Design review of a minibinder against tRNA1(Val) (adenine(37)-N6)-methyltransferase

The target is tRNA1(Val) (adenine(37)-N6)-methyltransferase from Bacteroidota. The site is a largely helical surface with adjoining loops, where aromatic and aliphatic side chains lie among charged ones.

Target sequence: MKNALFRFKQFQIDQSKSAMKIGTDGVLLGAWTSVNSKPKTILDIGSGTGLIALMLAQRTASPIIKAIEIEEDAAAEAAANFKDSPWSDRLELIHADILNYTQKSIETFDLIVSNPPFFTAPFKVSEDSRSTARDNNHLPYEDLFSCVDQLLNAAGSFSMVCPFEYRNMLVKLGLEQNLHIVQELHVKGTSMSSFKRILMRFEKTKSSLLTEELILEESRHQRTSEHQQLVQDFYL

Starting design, an 83-residue minibinder: VNYPLNPAEQRIYDAFQRKLRAMTAREAMEEFVAYMKANEDADTPAERIEAIIFVDVYYEVQQEHKAAEARRRSGLGGRGRRR

Predicted structure:
């Protein structure tokens, strides 16, 4: 199994069964997400391999870190990765549809994170039949924000990553759910390239927006100092 | 779009708007997925600006579809397919 095992400094991830492999976006979000509030409850929506939940387990003392994944093979793989980690007592995998979980849950969270698939339709379309109005494993951004609004504590924060082009749309969708962007990180590969990604933090209380930039590489195979400092506790 | 468009950018905006407004909400959603996938590797500033404009137009057109659907439900007592 080629590329089945990905090793970080303190944990490893088996990704042999996941359709989505570990990529830069998940590591950036897991490293960048603020934990200064010392969250006691954390939720990773659409966890895939469990990468972001594992990174947050390393970065926090949170006694409760939950990860929700709808795809069966990915959920089983994430559960195994949690069990093999140093933090298995604080990590729980929930194999569920986040829409169903949100309807049934009375829990709320101090911190929610998500690295959703980028080519997912942002909105629901009108129902014209009961067939497959929704892709098996995608969640419209509108529904994501609705779930976050219901599950997030009043003082909590939500962080996500997406293509840079989605910024204005997602800021508006968040605001429709009383989620205010308070921090953003604009990401580009080199100083010569355009911004490709944005990481965003939302809160239920409006505050001054902090905008920062990250350049990933100075040259081929050489991280910038800022990128290296951000991820140095994770990559070997 | 949060900044004034120059004339070339405005023409791109208007073209996308006409294209997406001629579609149903479902067709526009399929076009969004296809466009973003085809432009995944866009790297120049011009390509990026075009993609930003496309996403902004898509959002506005889909809000128009939502508003039109809400008016139909309100006028028809909420009857849609699968009510």
């Amino acid at each position: 199994m080629k590329n089945a095992l990905f090793r970080f400094k303190q944990f490893q991830i088996d990704q042999s069964k996941s359709a989505m492999k570990i990529g830069t976006d998940g590591v950036l979000l897991g490293a960048w997400t603020s934990v200064n509030s010392k969250p006691k409850t954390i939720l990773d929506i659409g966890s895939g391999t469990g990468l972001i939940a594992l990174m947050l387990a390393q970065r926090t003392a949170s006694p409760i870190i939950k990860a929700i994944e709808i795809e069966e093979d990915a959920a089983a793989e994430a559960a195994a990765n949690f069990k093999d980690s140093p933090w298995s007592d604080r990590l729980e995998l929930i194999h569920a549809d986040i829409l169903n979980y949100t309807q049934k849950s009375i829990e709320t969270f101090d911190l929610i994170v998500s690295n959703p698939p980028f080519f997912t339709a942002p909105f629901k379309v009108s129902e014209d039949s009961r067939s497959t109005a929704r892709d098996n494993n995608h969640l419209p951004y509108e529904d994501l924000f609705s779930c976050v609004d219901q599950l997030l504590n009043a003082a909590g924060s939500f962080s996500m990553v997406c293509p840079f082009e989605y910024r204005n749309m997602l800021v508006k969708l968040g605001l429709e759910q009383n989620l205010h962007i308070v921090q953003e990180l604009h990401v580009k590969g080199t100083s010569m390239s355009s911004f490709k990604r944005i990481l965003m933090r939302f809160e239920k209380t409006k505050s001054s927006l902090l905008t920062e930039e990250l350049i990933l590489e100075e040259s081929r195979h050489q991280r910038t100092s800022e990128h290296q400092q951000l991820v140095q506790d994770f990559y070997l | 779009v949060n900044y004034p468009l120059n004339p070339a950018e405005q023409r791109i905006y208007d073209a996308f708007q006409r294209k997406l407004r001629a579609m149903t909400a479902r067709e526009a959603m399929e076009e969004f997925v296809a466009y973003m996938k085809a432009n995944e590797d866009a790297d120049t500033p011009a390509e990026r600006i075009e993609a930003i404009i496309f996403v902004d137009v898509y959002y506005e057109v889909q809000q128009e579809h939502k508003a039109a659907e809400a008016r139909r439900r309100s006028g028809l007592g909420g009857r849609g397919r699968r009510r």

All structures and binding effects here are inferred by computation, not observed in experiments. Each mutant is made from the current lead and compared with it. Mutations are always in the binder, and residues numbered above 83 always belong to the target.

The first mutant combines A51N and V55E in helix 3, where Ala51 rests on the target's Glu165 and Val55 on Glu165, Tyr166 and Met169. The predicted grip is greatly loosened. The binder adopts another pose, with Asn51 making no lasting contact and Glu55 pairing with the target's Lys40. A carboxylate beside Glu165 is plausibly repelled, though either mutation could contribute.

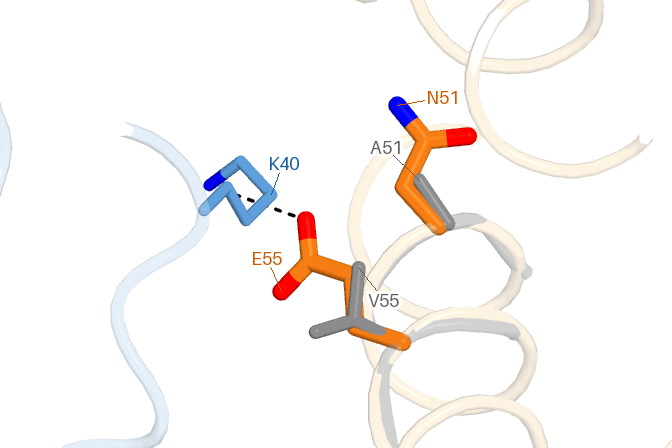
V55E and A51N near target Lys40, with the old binder overlaid on the new pose, old side chains gray, new ones orange and target residues blue. In every panel, a dashed line is a polar contact in that particular model; some don't hold up in repeat predictions, and the text doesn't count them.

R48Q replaces a helix 3 arginine that forms a salt bridge with Glu165, hydrogen bonds to Ser194 and the Phe195 backbone, and lies against Lys196. Predicted binding is much weaker. No reliable pose emerges, perhaps because glutamine lacks the charge and reach to link these residues.

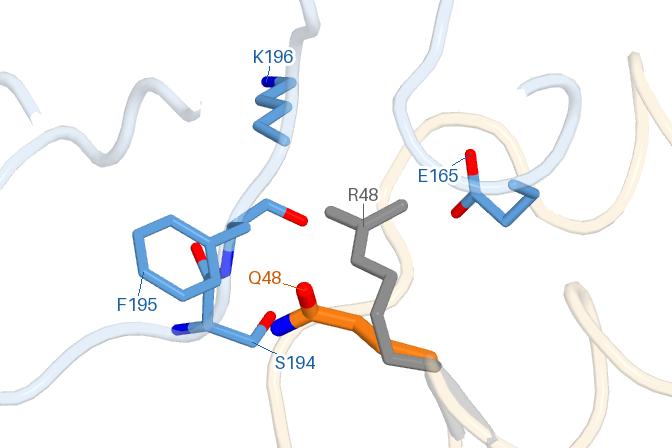
R48Q overlaid on the earlier pose, with target Glu165, Ser194, Phe195 and Lys196.

M36F changes a helix 2 methionine lying against Phe119, Glu165 and Tyr166. It yields a far looser binder in the model. Phe36 loses touch with Phe119, and the binder's Asp43 and Arg48 lose their hydrogen bonds to Ser194, suggesting that the rigid ring shifts the binder in its seat.

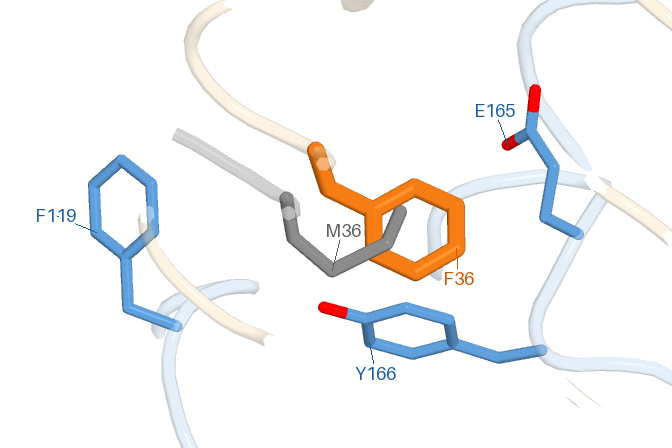
M36F with target Phe119, Glu165 and Tyr166.

Y59Q comes with R82K. Tyr59, in helix 3, contacts Phe123, Met169, Lys172 and Leu173 and hydrogen bonds to Glu176, while Arg82 in the tail has no stable partner. Of the two designs, the current lead is by far the better predicted binder. The mutant cannot be placed with confidence. Loss of the tyrosine is the likelier cause, although it is not tested alone.

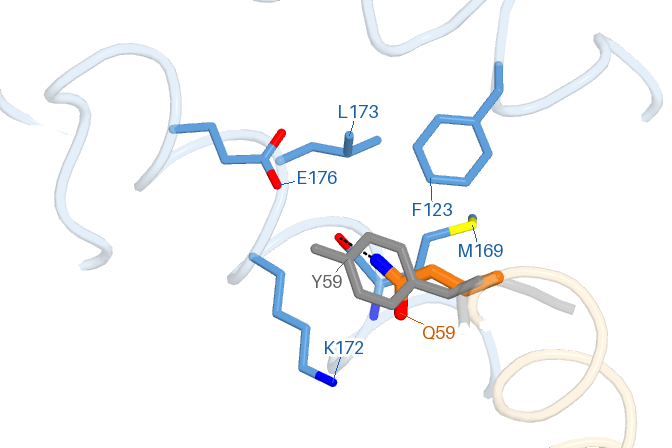
Y59Q with target Phe123, Met169, Lys172, Leu173 and Glu176.

N2H and V55F alter a loop asparagine that grazes Arg167 and Asn168, and the valine seated on Glu165, Tyr166 and Met169. Together they make the expected binding far inferior. The pose is uncertain; a phenyl ring may overfill the valine's space, but the mutations are not separated.

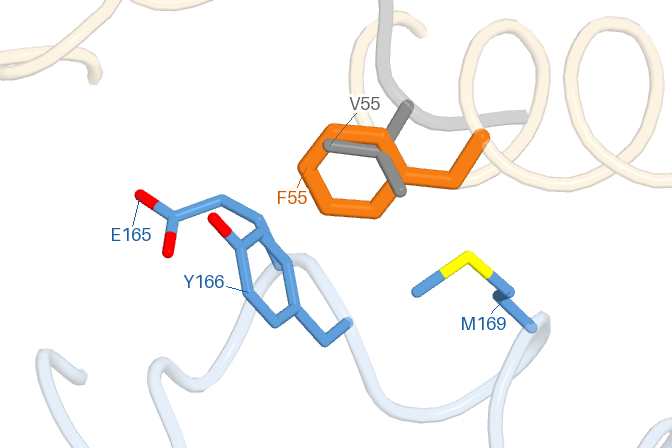
V55F with target Glu165, Tyr166 and Met169.

V55L changes that same valine alone. The complex is predicted to form much less readily, and again no dependable pose is found. Leucine is also hydrophobic and only one carbon larger, so the space by Glu165, Tyr166 and Met169 appears to select for size and shape.

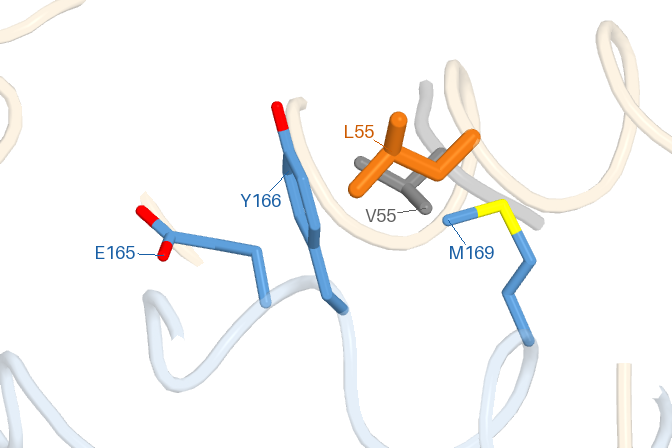
V55L with target Glu165, Tyr166 and Met169.

F32M and R48F replace the helix 2 ring touching Pro122 and Tyr166, and the arginine paired with Glu165. The modelled hold on the target slackens sharply. Met32 keeps the same partners, while Phe48 lies against Phe164, Ser194 and Phe195 without the salt bridge or hydrogen bonds. The binder's Ile52 also leaves Phe164. The lost polar contacts probably matter, though F32M may share the cost.

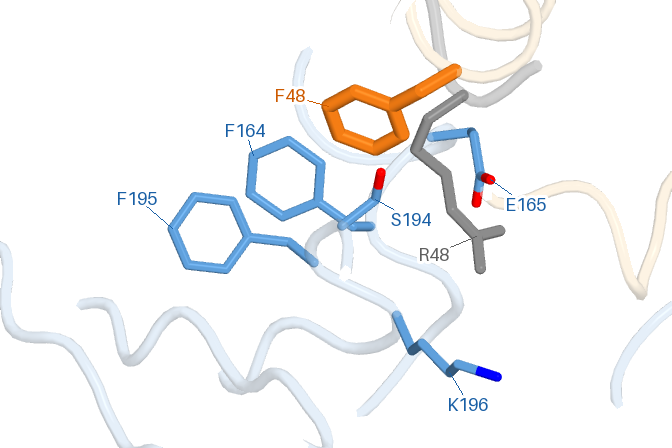
R48F with target Phe164, Glu165, Ser194, Phe195 and Lys196.

Q17R in helix 1 and P45E at the start of helix 3 change residues with no lasting target contact. Computed binding is stronger, and this mutant becomes the current lead. Arg17 still has no partner and Glu45 only brushes Ser194, so the contacts do not explain the gain, and neither mutation can be credited alone.

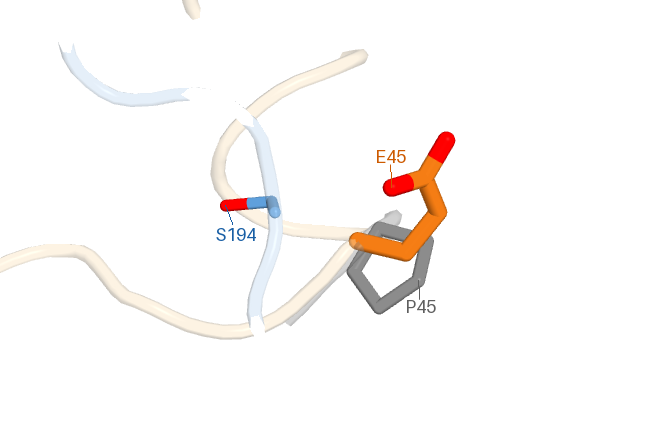
P45E with target Ser194.

Q62Y replaces a helix 3 glutamine that leans on Phe123. It gives a tighter predicted binder and is carried forward alongside Q17R and P45E. Tyr62 rests against Leu139 and hydrogen bonds to its backbone and to Glu142, while the binder's Val33 gains contact with Thr120. Tyrosine likely suits this spot by offering both a ring for the leucine and a hydroxyl for the nearby polar groups.

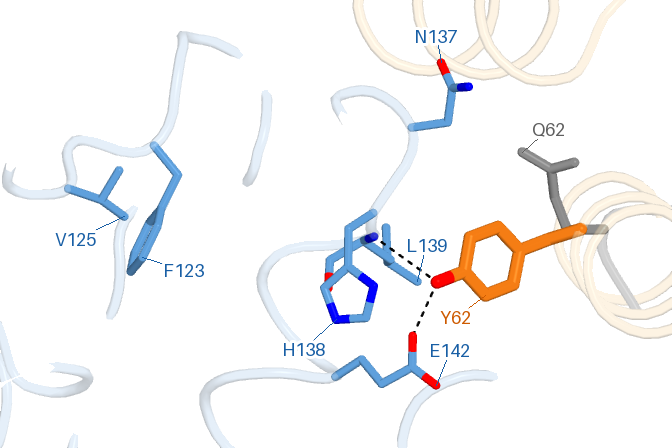
Q62Y with target Phe123, Leu139, Glu142 and neighbouring residues.

M29L is paired with A51K. In the current lead, Met29 of helix 2 touches Phe119, Asn137 and Leu139, and Ala51 touches Glu165. The prediction favors the current lead over this mutant. Lys51 gains a salt bridge to Glu165, but the binder's Met36 loses that glutamate and Leu29 misses Leu139. The new charge pair apparently does not repay the lost packing.

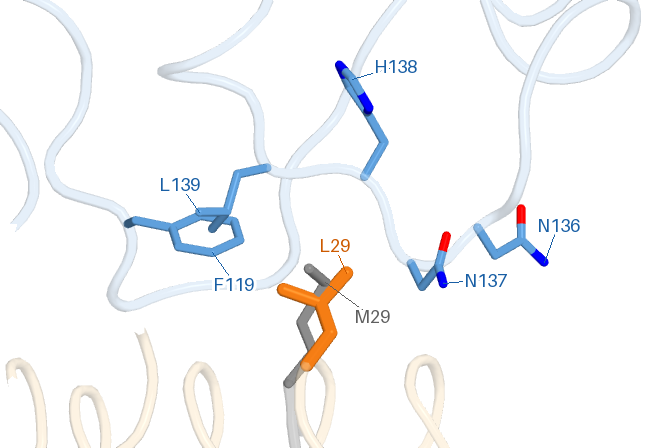
M29L with target Phe119, Asn136, Asn137, His138 and Leu139.

F32V shrinks the ring that now sits against Phe119 and Tyr166. In expected binding, the mutant is inferior to the current lead. Val32 makes no persistent contact and is presumably too short to reach these aromatic residues.

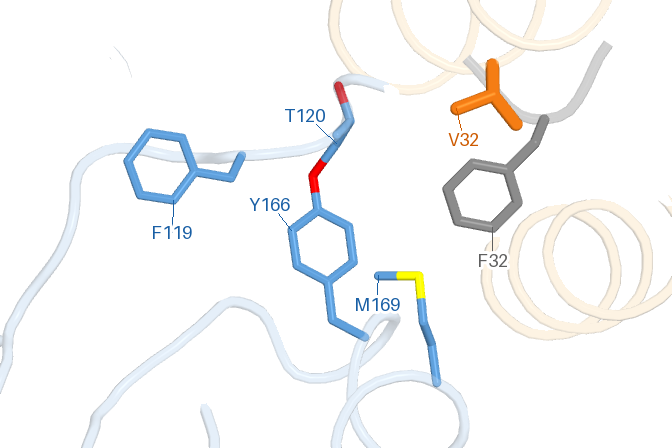
F32V with target Phe119, Thr120, Tyr166 and Met169.

T44R alters a loop threonine that only skims Ser194. The complex is predicted to form about as readily, and the mutation is not kept. Arg44 skims the same serine, which suggests a peripheral position with no partner for the added charge.

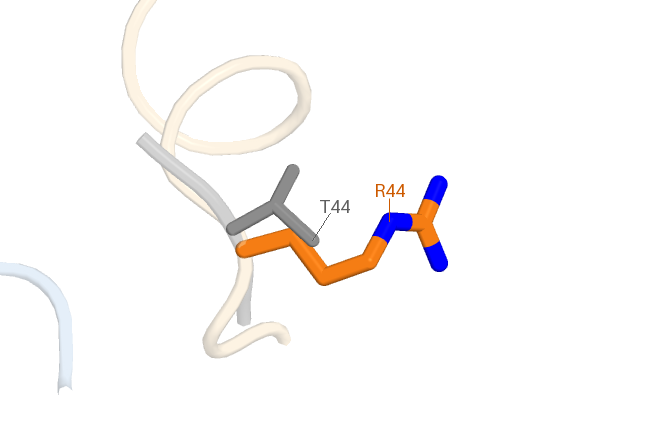
T44R, with no target residue near enough to draw.

F32S puts a small polar residue in place of the ring on Phe119 and Tyr166. The computed grip is loosened. Ser32 has no stable contact, and the binder's Val33 loses Thr120. Together with F32V, this points to a need for a large nonpolar side chain here.

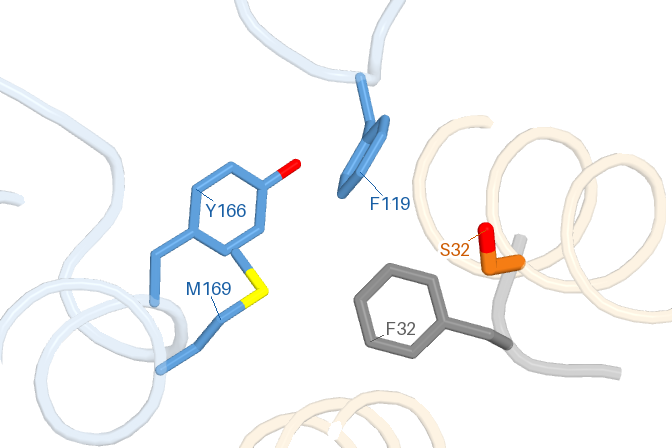
F32S with target Phe119, Tyr166 and Met169.

A51F enlarges the alanine next to Glu165. Predicted binding is weaker. Phe51 still touches Glu165, but the binder's Met36 no longer does, just as in the mutant carrying A51K. A large residue at position 51 seems to compete with Met36 for room.

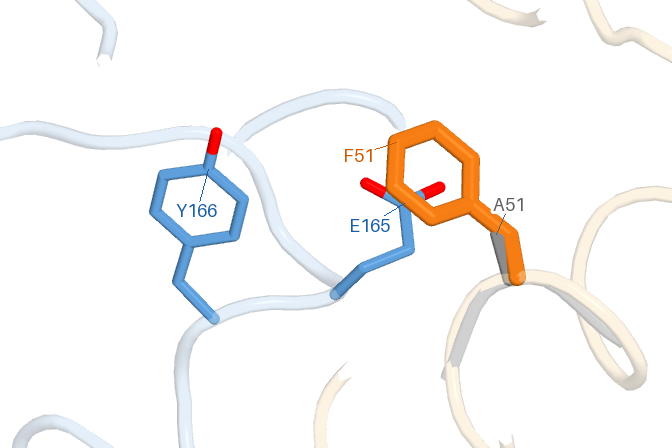
A51F with target Glu165 and Tyr166.

M36R replaces the methionine now resting on Glu165 and Tyr166. It yields a binder modelled as roughly equivalent to the current lead, which stays. Arg36 contacts Thr120, Pro163 and Tyr166 and forms a salt bridge with Glu165, and the binder's Met29 picks up Phe123. Arg36 also approaches the target's Arg197, where repulsion may cancel these gains.

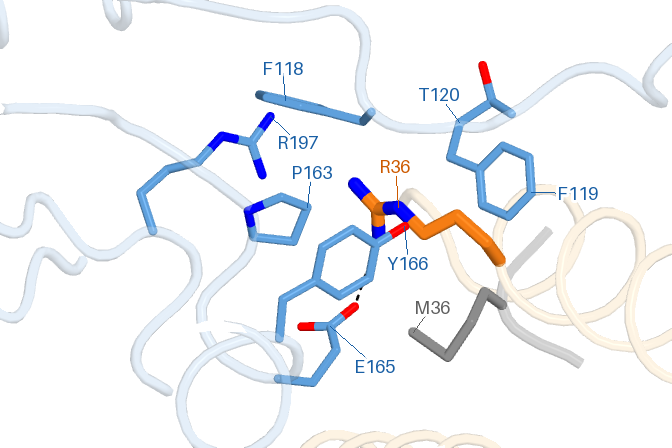
M36R with target Thr120, Pro163, Glu165, Tyr166, Arg197 and neighbouring residues.

I52M changes a helix 3 isoleucine lying on Phe164 and Glu165. Neither design is clearly the better predicted binder, so isoleucine is retained. Met52 has the same partners and probably supplies a similar nonpolar surface.

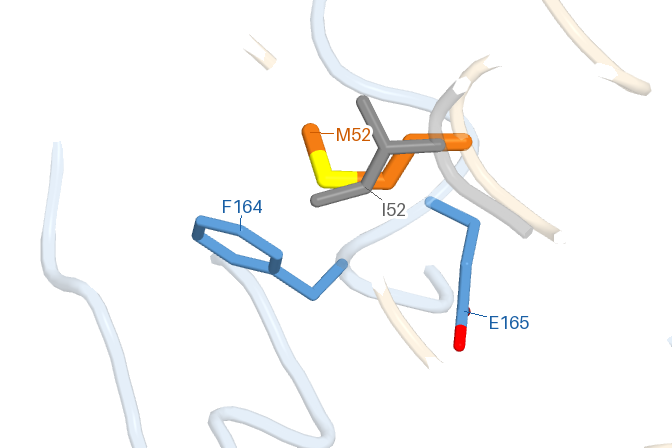
I52M with target Phe164 and Glu165.

I52H swaps that isoleucine, on Phe164 and Glu165, for an imidazole side chain. Expected binding falls below that of the current lead. His52 touches the same residues, so the contacts alone give no explanation. A polar, rigid ring may simply match Phe164 less well than isoleucine or methionine does.

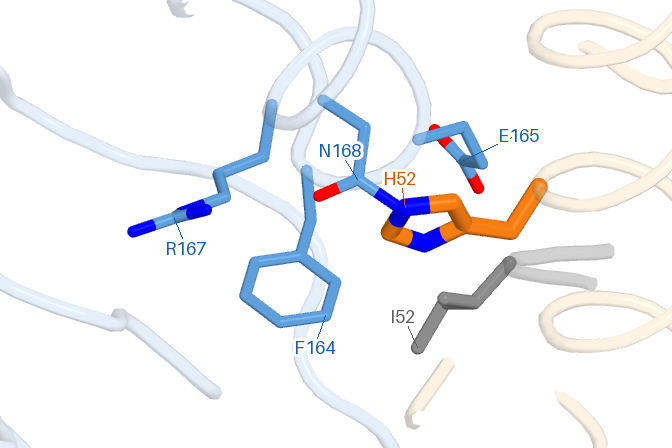
I52H with target Phe164, Glu165, Arg167 and Asn168.

R48Y replaces the arginine that links Glu165 to the Phe195 backbone and lies along Ser194 and Lys196. The complex is predicted to form far less readily. Tyr48 touches only Ser194. As with glutamine and phenylalanine, the likely shortfall is the absence of a long, positively charged hydrogen-bond donor.

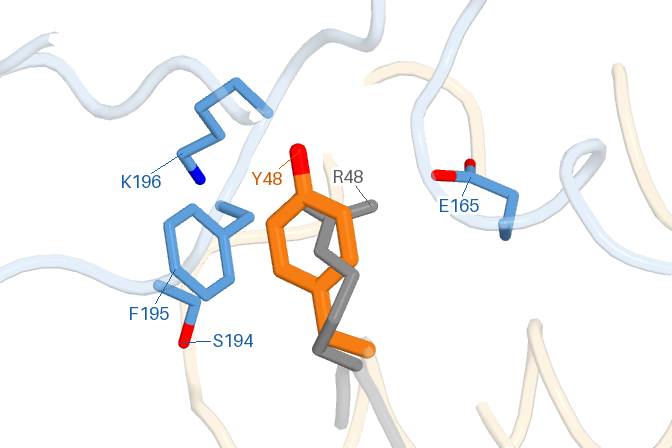
R48Y with target Glu165, Ser194, Phe195 and Lys196.

The best design overall carries Q17R, P45E and Q62Y. It is predicted to bind far better than the starting design, and its interface is modelled with confidence.

Final sequence: VNYPLNPAEQRIYDAFRRKLRAMTAREAMEEFVAYMKANEDADTEAERIEAIIFVDVYYEVYQEHKAAEARRRSGLGGRGRRR

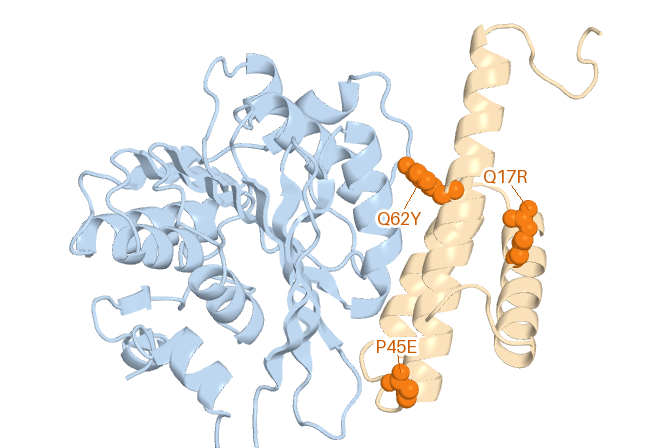
The final complex, with the target pale blue, the binder pale orange and the side chains changed by Q17R, P45E and Q62Y as orange spheres.

The predictions favor a binder whose helices 2 and 3 close around the target's Glu165 and Tyr166. On helix 3, they favor arginine at 48 to join Glu165 and the Phe195 backbone, a small residue at 51, a nonpolar chain such as isoleucine or methionine at 52, and valine at 55. Further along, tyrosines combine packing with hydrogen bonds, Tyr62 at Leu139 and Glu142, and Tyr59 at Met169, Leu173 and Glu176, though position 59 is tested only in a double mutant. On helix 2, they favor phenylalanine at 32, a long flexible chain such as methionine or arginine at 36 and, less certainly, methionine at 29. Arg17 and Glu45 are best kept together, since their benefit is unexplained.

The changes to avoid, by the same predictions, are neutral replacements for Arg48, added bulk at 51 or 55, a small residue at 32, phenylalanine at 36 and histidine at 52. An extra salt bridge to Glu165 brings no predicted gain in either mutant that makes one, so preserving the close fit around that glutamate appears to matter more than adding charge beside it.